The target is a DNA repair protein from Allopontixanthobacter.

Target sequence: MPLADPRFLTFVRSHFENAREERLHVTYLDSAGHYLADETLATGLTHCAATRARTLFAKAMAADAKGFILAHNHPSGICRPSEDDIRSTDRVRHLAAALDIPLIDHLIVTTAHIYSMQSGRLL

Starting nanobody binder, numbered sequentially along its chain: QVQLQESGGGLVQAGGSLTLSCAVSGLTGSSNLVGWFRQAPGKEREFVAAIHIFFDQIYYTDSVKGRFTISRDNAKNTVFLQMNSLKPEDTAVYYCAAPRQANIKGLRRPRMYDYWGQGTQVTVSS

Here is the predicted structure of the unmutated complex.
Amino acid sequence: MPLADPRFLTFVRSHFENAREERLHVTYLDSAGHYLADETLATGLTHCAATRARTLFAKAMAADAKGFILAHNHPSGICRPSEDDIRSTDRVRHLAAALDIPLIDHLIVTTAHIYSMQSGRLL
Amino acid sequence: QVQLQESGGGLVQAGGSLTLSCAVSGLTGSSNLVGWFRQAPGKEREFVAAIHIFFDQIYYTDSVKGRFTISRDNAKNTVFLQMNSLKPEDTAVYYCAAPRQANIKGLRRPRMYDYWGQGTQVTVSS
Repeated sequence: MPLADPRFLTFVRSHFENAREERLHVTYLDSAGHYLADETLATGLTHCAATRARTLFAKAMAADAKGFILAHNHPSGICRPSEDDIRSTDRVRHLAAALDIPLIDHLIVTTAHIYSMQSGRLL
Repeated sequence: QVQLQESGGGLVQAGGSLTLSCAVSGLTGSSNLVGWFRQAPGKEREFVAAIHIFFDQIYYTDSVKGRFTISRDNAKNTVFLQMNSLKPEDTAVYYCAAPRQANIKGLRRPRMYDYWGQGTQVTVSS
């Protein structure tokens, strides 16, 4: 269970250390939840699912991923999803389901907390 | 700018043991995989073992399974390769390496690694 593993949360945070702008990151997993690959998909305020979906799923297929976890940071420190985060996540979730490579979670990362969009809770 | 430095090489008798260290600095972001490779004279560089710094995911080439153990310290600054039951065919220069982007599918291929140490010689005598 990657989200229950403190090593995974440490790994996720490492991608946003000293980040002054938003970054979108993806971790690809096999059917047992083991790490396959990861990538920073976008830097800056533009992380629209349509802009990055082709790259996200092309990389998923290349890694033989069976699922993936998205993460992005809020430099503001507000550890809550925006309306755009919700809509973008819903779009990615539907595309993922159609391709049978499910979105496991989308995490919002701040210095103090990590918020899980799947559970609706701080981790 | 990832930097890697091997140490711990030397001369050892067949059946003996040796521990190599790879001091690692500058690992950030997706550069979270450290691999060990070796190169015997006149041969191509070959994969030995790899470890993901954050996960308990460890990989070995078949010829070293059960004899070599890869590990890391808690600060993630040093990766170790414990080599037991050494054979003359283990004689090589041993390199640690890290890729710019970690990808398990390519972890056994030297060309997938962007940062390399200088190497440390291991010689196993009969």

The complexes described here are computer models, so every binding outcome is a prediction rather than a measurement.

## Round 1: Phe54 and Phe55

Q: In the binder's CDR2, Phe54 rests against the target's helical Thr10, Phe11 and Ser14, and Phe55 against its Phe8, Phe11 and Tyr35. What do Phe54 to Val and Phe55 to Ile do?

A: Predicted affinity is far lower than for the starting design. The model cannot place the variant reliably. Two smaller, beta-branched side chains may cover this largely aromatic surface poorly.

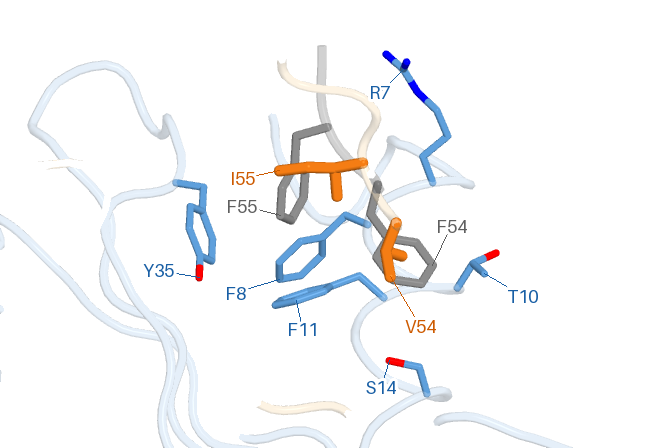
Phe54 to Val and Phe55 to Ile near the target's Phe8, Thr10, Phe11 and Tyr35, with old side chains gray, new ones orange and target residues blue. These views use one predicted model apiece and draw its polar contacts as dashes; the discussion ignores those that don't recur across predictions.

## Round 2: Phe54 and Tyr59

Q: The binder's Phe54 lies on the target helix, while Tyr59, also in CDR2, has no consistent contact. How do Phe54 to His and Tyr59 to Lys fare?

A: The variant is expected to be a weaker binder. Its position is uncertain, but histidine's more polar ring may be a poor partner for the target's Phe11.

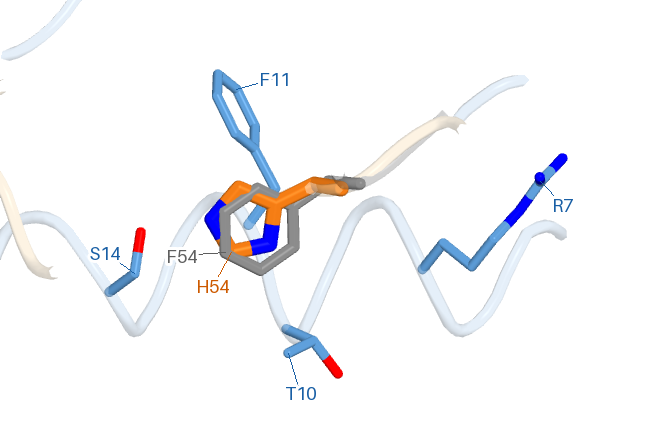
Phe54 to His, with the target's Thr10, Phe11 and Ser14.

## Round 3: Phe54 and Phe55

Q: Both of these binder rings touch the target's Phe11. What about Phe54 to Gln with Phe55 to Trp?

A: The predicted effect is strongly negative, and no dependable binding arrangement emerges. Glutamine gives up a nonpolar ring and tryptophan adds bulk, so either could spoil the fit.

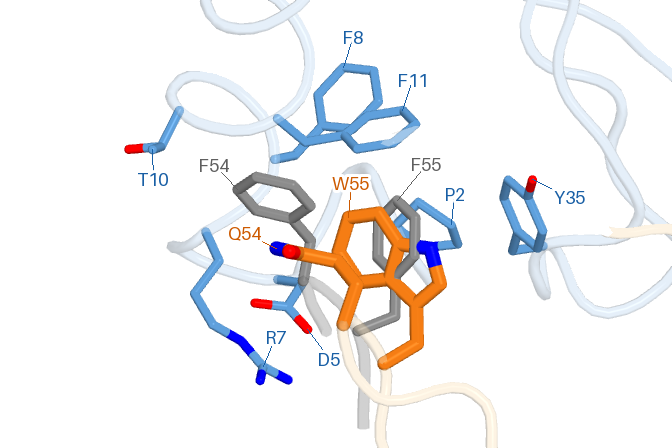
Phe54 to Gln and Phe55 to Trp, with the target's Phe8, Thr10, Phe11 and Tyr35.

## Round 4: Gln57 and Asn103

Q: The binder's Gln57, in CDR2, leans on the target's loop residues His34 and Tyr35 and hydrogen-bonds to the Tyr35 backbone. Asn103, in CDR3, grazes the target's Leu36 and Ala37. What follows from Gln57 to Gly and Asn103 to Asp?

A: Predicted affinity drops sharply, and the placement is unreliable. Glycine has no side chain to offer the loop, and aspartate may be unwelcome near a target strand carrying Asp38 and Glu39.

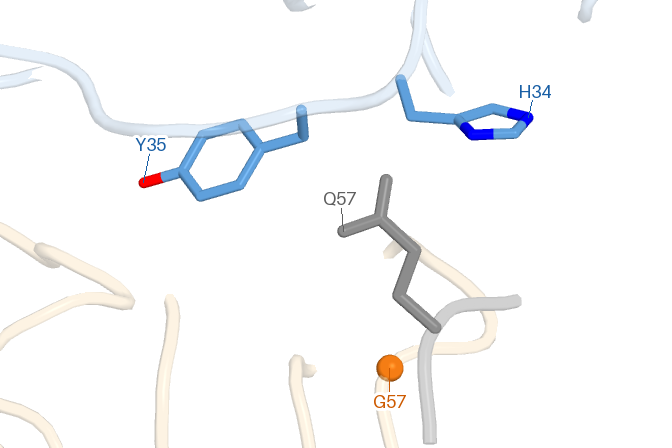
Gln57 to Gly, with the target's His34 and Tyr35.

## Round 5: Ser30 and Phe55

Q: The binder's Ser30, in CDR1, hydrogen-bonds to the target's Asp38, and Phe55 sits among target aromatics. How do Ser30 to Lys and Phe55 to Asp turn out?

A: A weaker binder is expected. The model settles on no clear complex. Putting a charge against nonpolar rings is probably costly, though the lysine may contribute too.

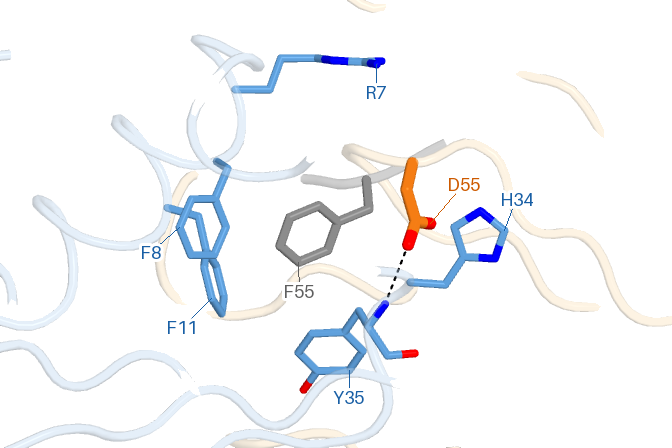
Phe55 to Asp, with the target's Phe8, Phe11 and Tyr35.

## Round 6: Tyr59 and Gln101

Q: The binder's Tyr59 has no regular partner, and Gln101, in CDR3, just brushes the target's Asp38 and Glu39. What comes of Tyr59 to Phe and Gln101 to Leu?

A: Predicted affinity is essentially unchanged, so neither swap is kept. Phe59 stays unengaged and Leu101 lies against the target's Glu39. The binder's Phe55 gains a backbone hydrogen bond to the target's Arg7, while its Gln57 loses touch with the target's His34. These shifts may cancel out.

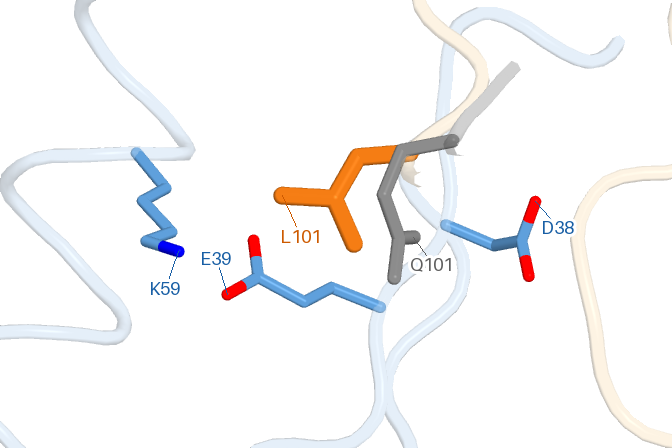
Gln101 to Leu, with the target's Asp38, Glu39 and Lys59.

## Round 7: Phe54 and Ile104

Q: The binder's Phe54 covers the target helix. Ile104, in CDR3, nestles against the target's Tyr35 and Leu36, with a backbone-to-backbone hydrogen bond to Leu36. What happens with Phe54 to Tyr and Ile104 to Tyr?

A: This is expected to be a much weaker binder. With no trustworthy complex, the cause is a guess: the added hydroxyl at 54 or the large ring at 104 may not fit.

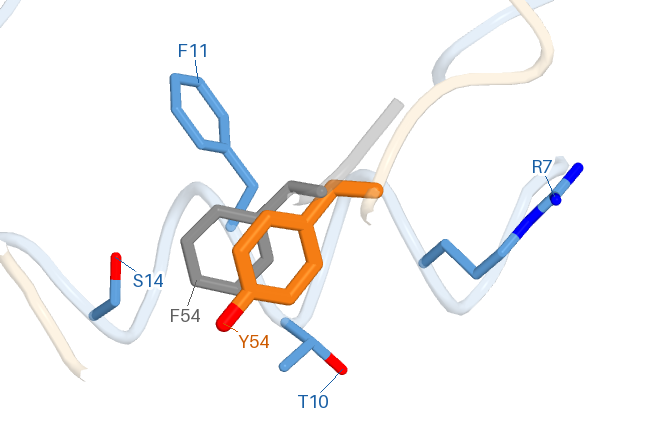
Phe54 to Tyr, with the target's Thr10, Phe11 and Ser14.

## Round 8: Phe54 and Asp56

Q: The binder's Phe54 meets the target's Thr10, Phe11 and Ser14, and its CDR2 neighbor Asp56 lightly touches the target's Arg7. What do Phe54 to Trp and Asp56 to Asn bring?

A: The predicted effect is negative, and the binding position is unresolved. Tryptophan may be too large, while asparagine removes a charge that could attract Arg7.

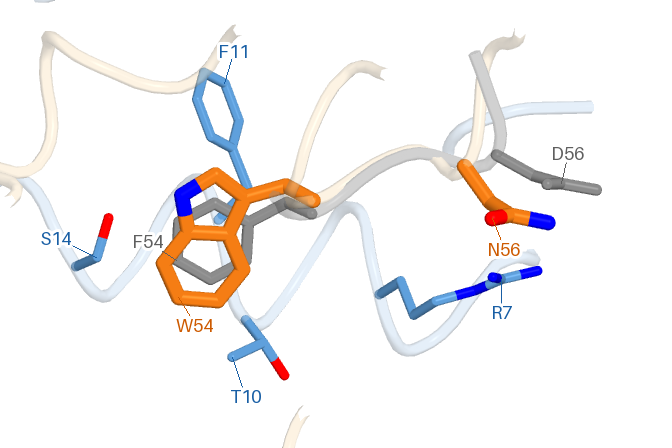
Phe54 to Trp and Asp56 to Asn, with the target's Arg7, Thr10, Phe11 and Ser14.

## Round 9: Phe55 and Ile104

Q: These binder residues both touch the target's Tyr35, with Phe55 also meeting its Phe8 and Phe11, and Ile104 its Leu36. How do Phe55 to Glu and Ile104 to Lys fare?

A: Predicted affinity is much lower, with no convincing fit to the target. Both swaps bring charge into nonpolar contacts, where shedding water is likely to be expensive.

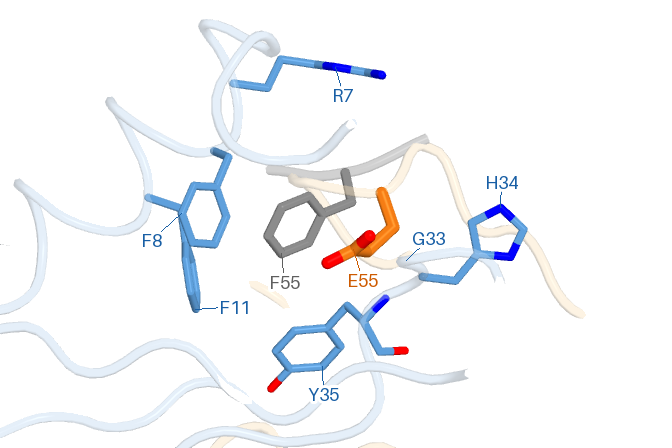
Phe55 to Glu, laid onto the earlier design's pose, with the target's Phe8, Phe11 and Tyr35.

## Round 10: Phe55 and Ile104

Q: The binder's Phe55 sits by the target's Phe8, Phe11 and Tyr35, and Ile104 by its Tyr35 and Leu36. How do Phe55 to Leu and Ile104 to Val fare?

A: The variant is expected to be a much stronger binder, and both swaps carry forward. Leu55 and Val104 keep the same partners, including the backbone bond to Leu36, so the contacts do not explain the gain. Slightly smaller nonpolar side chains may seat more comfortably. The similar Ile55 in round 1 differed in branching and came with the loss of Phe54.

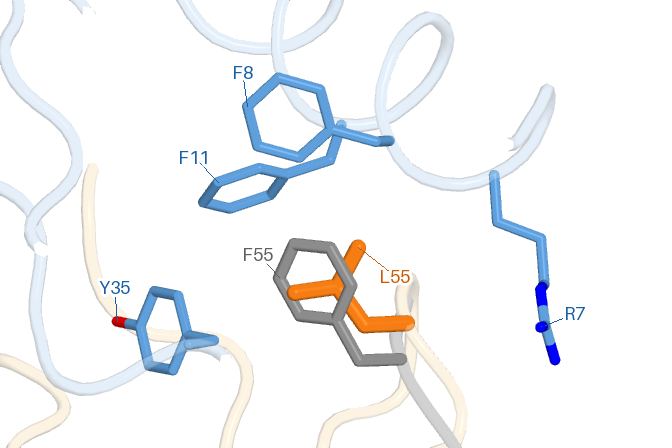
Phe55 to Leu, with the target's Phe8, Phe11 and Tyr35.

## Round 11: Gln101 and Asn103

Q: In the best design so far, Gln101 skims the target's Glu39, and Asn103 its Leu36 and Ala37. What do Gln101 to Lys and Asn103 to Leu do?

A: Predicted affinity is higher, and both swaps are kept. Lys101 lies along the target's Glu39 and forms a salt bridge with it, which Leu101 could not do. Leu103 reaches the target's helical Ala63, and the binder's Lys105 now touches the target's Asp64. Charge pairing and added nonpolar contact may both help.

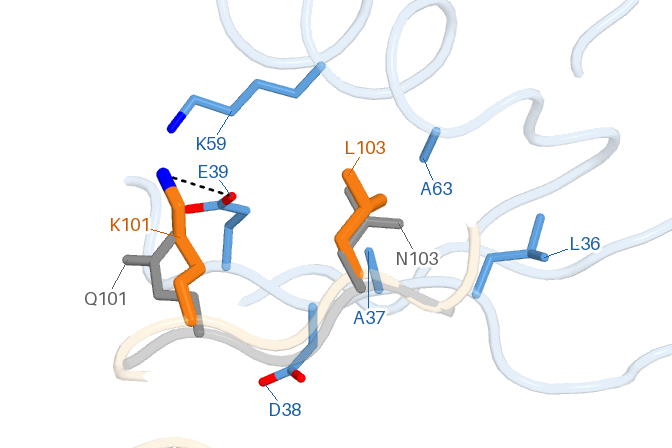
Gln101 to Lys and Asn103 to Leu, with the target's Leu36, Ala37, Glu39 and Ala63.

## Round 12: Asn32 and Arg108

Q: The binder's Asn32, in CDR1, grazes the target's Phe11 and His15, while Arg108, in CDR3, makes no lasting contact. What about Asn32 to Val with Arg108 to Pro?

A: The predicted effect is heavily negative against the best design so far, and the complex becomes uncertain. The old contacts are too light to explain this. Position 32 may need a polar side chain, or proline may alter the shape of CDR3.

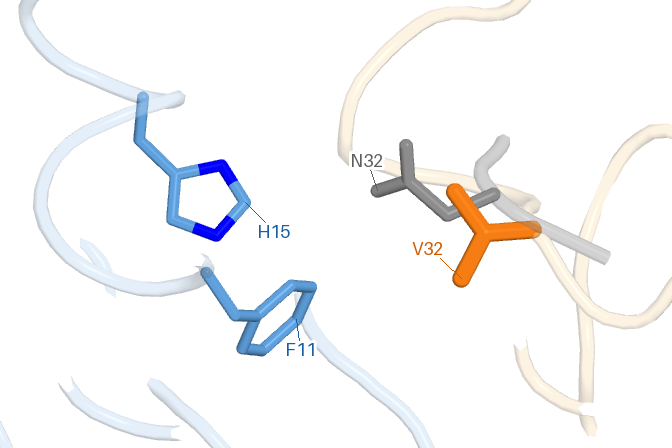
Asn32 to Val, with the target's Phe11 and His15.

## Round 13: Leu103 and Val104

Q: The binder's Leu103 touches the target's Ala63, and Val104 its Tyr35 and Leu36. What follows from Leu103 to Lys and Val104 to Met?

A: A weaker binder is expected. Met104 keeps valine's partners and backbone bond, but Lys103 leaves Ala63 and only brushes the target's Leu36 and Ala37. That lost nonpolar contact is a plausible cause, though methionine's length could also matter.

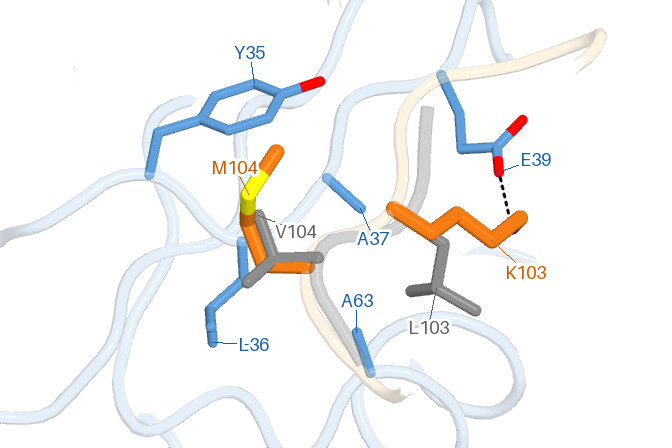
Leu103 to Lys and Val104 to Met, with the target's Tyr35, Leu36, Ala37 and Ala63.

## Round 14: Ser31 and Gly106

Q: Neither the binder's Ser31, in CDR1, nor Gly106, in CDR3, has a steady target contact. What comes of Ser31 to Ile and Gly106 to Leu?

A: The predicted effect is positive, and this becomes the best design so far. Neither new residue engages the target, so the benefit is probably indirect, perhaps through loop shape. The binder's Asn32 now rests on the target's Phe11 and hydrogen-bonds to its Asp38, and binder Leu55 reaches target Arg7. Meanwhile, the binder's Ala102 and Lys105 stop pressing against the target's Tyr35 and Asp64, respectively.

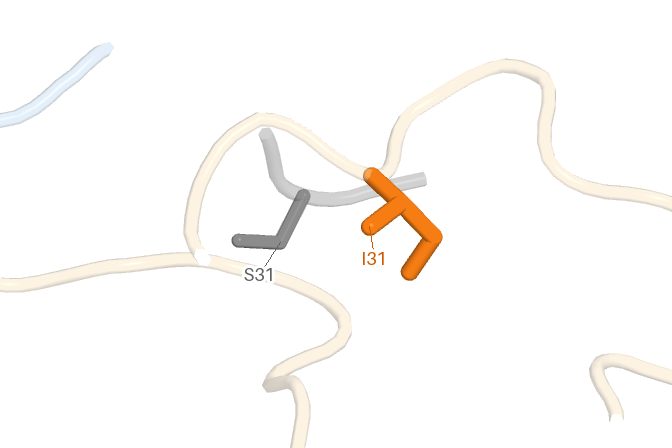
Ser31 to Ile, with no target residue close enough to be drawn.

## Round 15: Ile31 and Leu103

Q: The binder's Ile31 stays clear of the target, while Leu103 meets the target's Ala63. What happens with Ile31 to Ser and Leu103 to Asn, both starting residues?

A: Predicted affinity falls. Ser31 is also unengaged, and Asn103 trades Ala63 for a faint touch on the target's Leu36 and Ala37. The binder's Asn32 loses the target's Phe11 and Asp38, and its Lys105 loses a hydrogen bond to the target's Ala62 backbone. Ile31 may help position its neighbor.

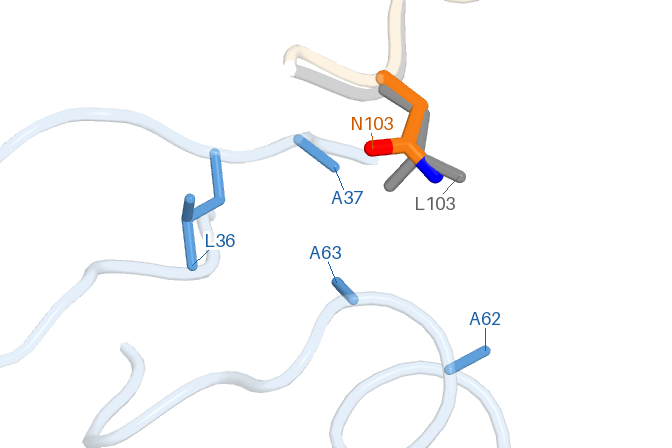
Leu103 to Asn, with the target's Leu36, Ala37, Ala62 and Ala63.

## Round 16: Leu103 and Arg108

Q: The binder's Leu103 rests on the target's Ala63, and Arg108 has no regular partner. How do Leu103 to Asn and Arg108 to Pro turn out?

A: The variant is expected to be a weaker binder. Asn103 again gives up Ala63, and Pro108 makes no steady contact. Each replacement of Leu103 has accompanied a predicted loss, suggesting its contact matters. The complex stays well defined with proline here, which points toward Val32 as the disruptive swap in round 12.

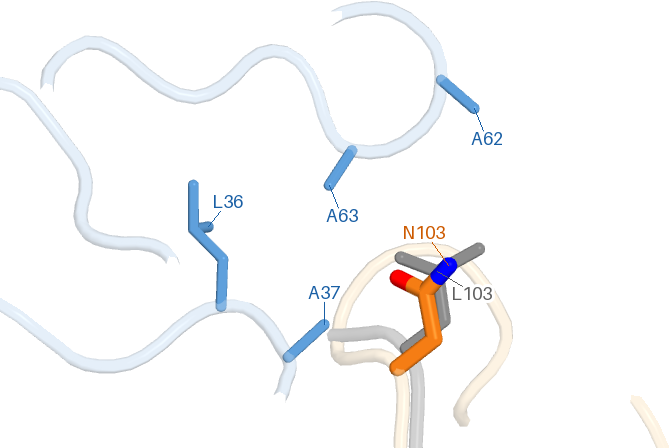
Leu103 to Asn, beside the target's Leu36, Ala37, Ala62 and Ala63.

## Round 17: Asn32 and Tyr59

Q: The binder's Asn32 touches the target's Phe11 and hydrogen-bonds to its Asp38, while Tyr59 skims the target's Tyr35. What do Asn32 to Ser and Tyr59 to Ser do?

A: The predicted effect is about neutral, and the swaps are not kept. Ser32 only grazes the target's Phe11, Tyr35 and Asp38, and Ser59 has no stable contact. The Asn32 hydrogen bond therefore seems dispensable, at least with a small polar replacement.

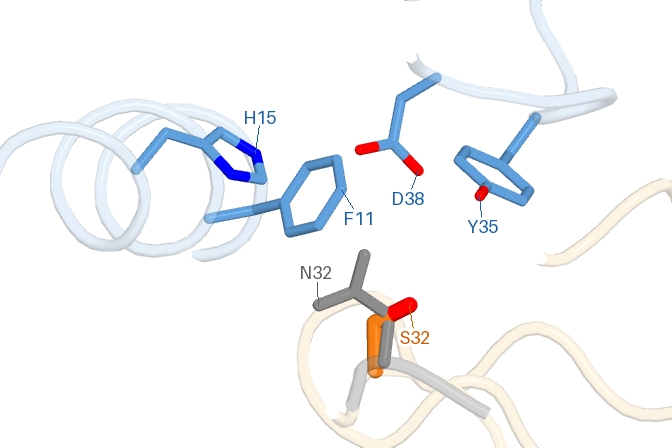
Asn32 to Ser, with the target's Phe11, Tyr35 and Asp38.

## What this target wants

The best design overall comes from round 14 and is expected to be a much stronger binder than the start, with a confidently modeled interface. It carries Ser31 to Ile, Phe55 to Leu, Gln101 to Lys, Asn103 to Leu, Ile104 to Val and Gly106 to Leu.

Final sequence: QVQLQESGGGLVQAGGSLTLSCAVSGLTGSINLVGWFRQAPGKEREFVAAIHIFLDQIYYTDSVKGRFTISRDNAKNTVFLQMNSLKPEDTAVYYCAAPRKALVKLLRRPRMYDYWGQGTQVTVSS

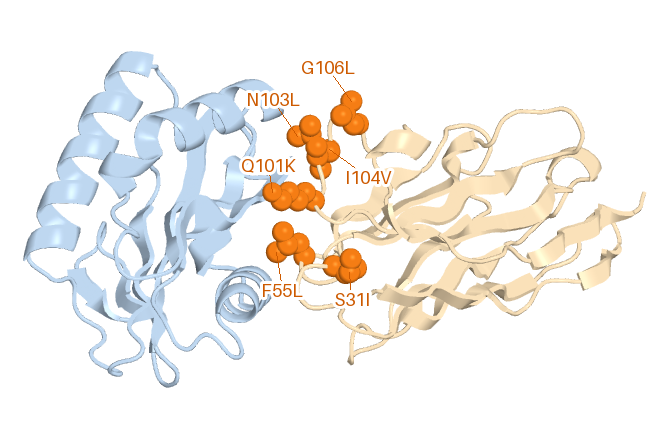
The final complex, with the target pale blue, the binder pale orange and side chains that differ from the start as orange spheres.

Because the swaps come in pairs, single-residue lessons remain inferences. The predictions favor a nonpolar core around the target's Phe11 and Tyr35. The binder supplies it with Phe54 on the helix, Leu55 among the aromatics and a compact Val104 bonded by its backbone to the target's Leu36. Binder His52 and Gln57 also flank the target's Tyr35, and binder Leu103 extends the nonpolar contact to the target's Ala63.

Around that core, the models favor complementary charges: the binder's Asp56, Lys101 and Lys105 form salt bridges with the target's Arg7, Glu39 and Asp64, respectively. They also favor a small polar residue at binder position 32 and the pair Ile31 and Leu106, while position 59 appears fairly tolerant.

In the binder, the predictions argue against replacing Phe54, stripping the Gln57 side chain, placing charge or extra bulk at 55 or 104, and making 103 polar.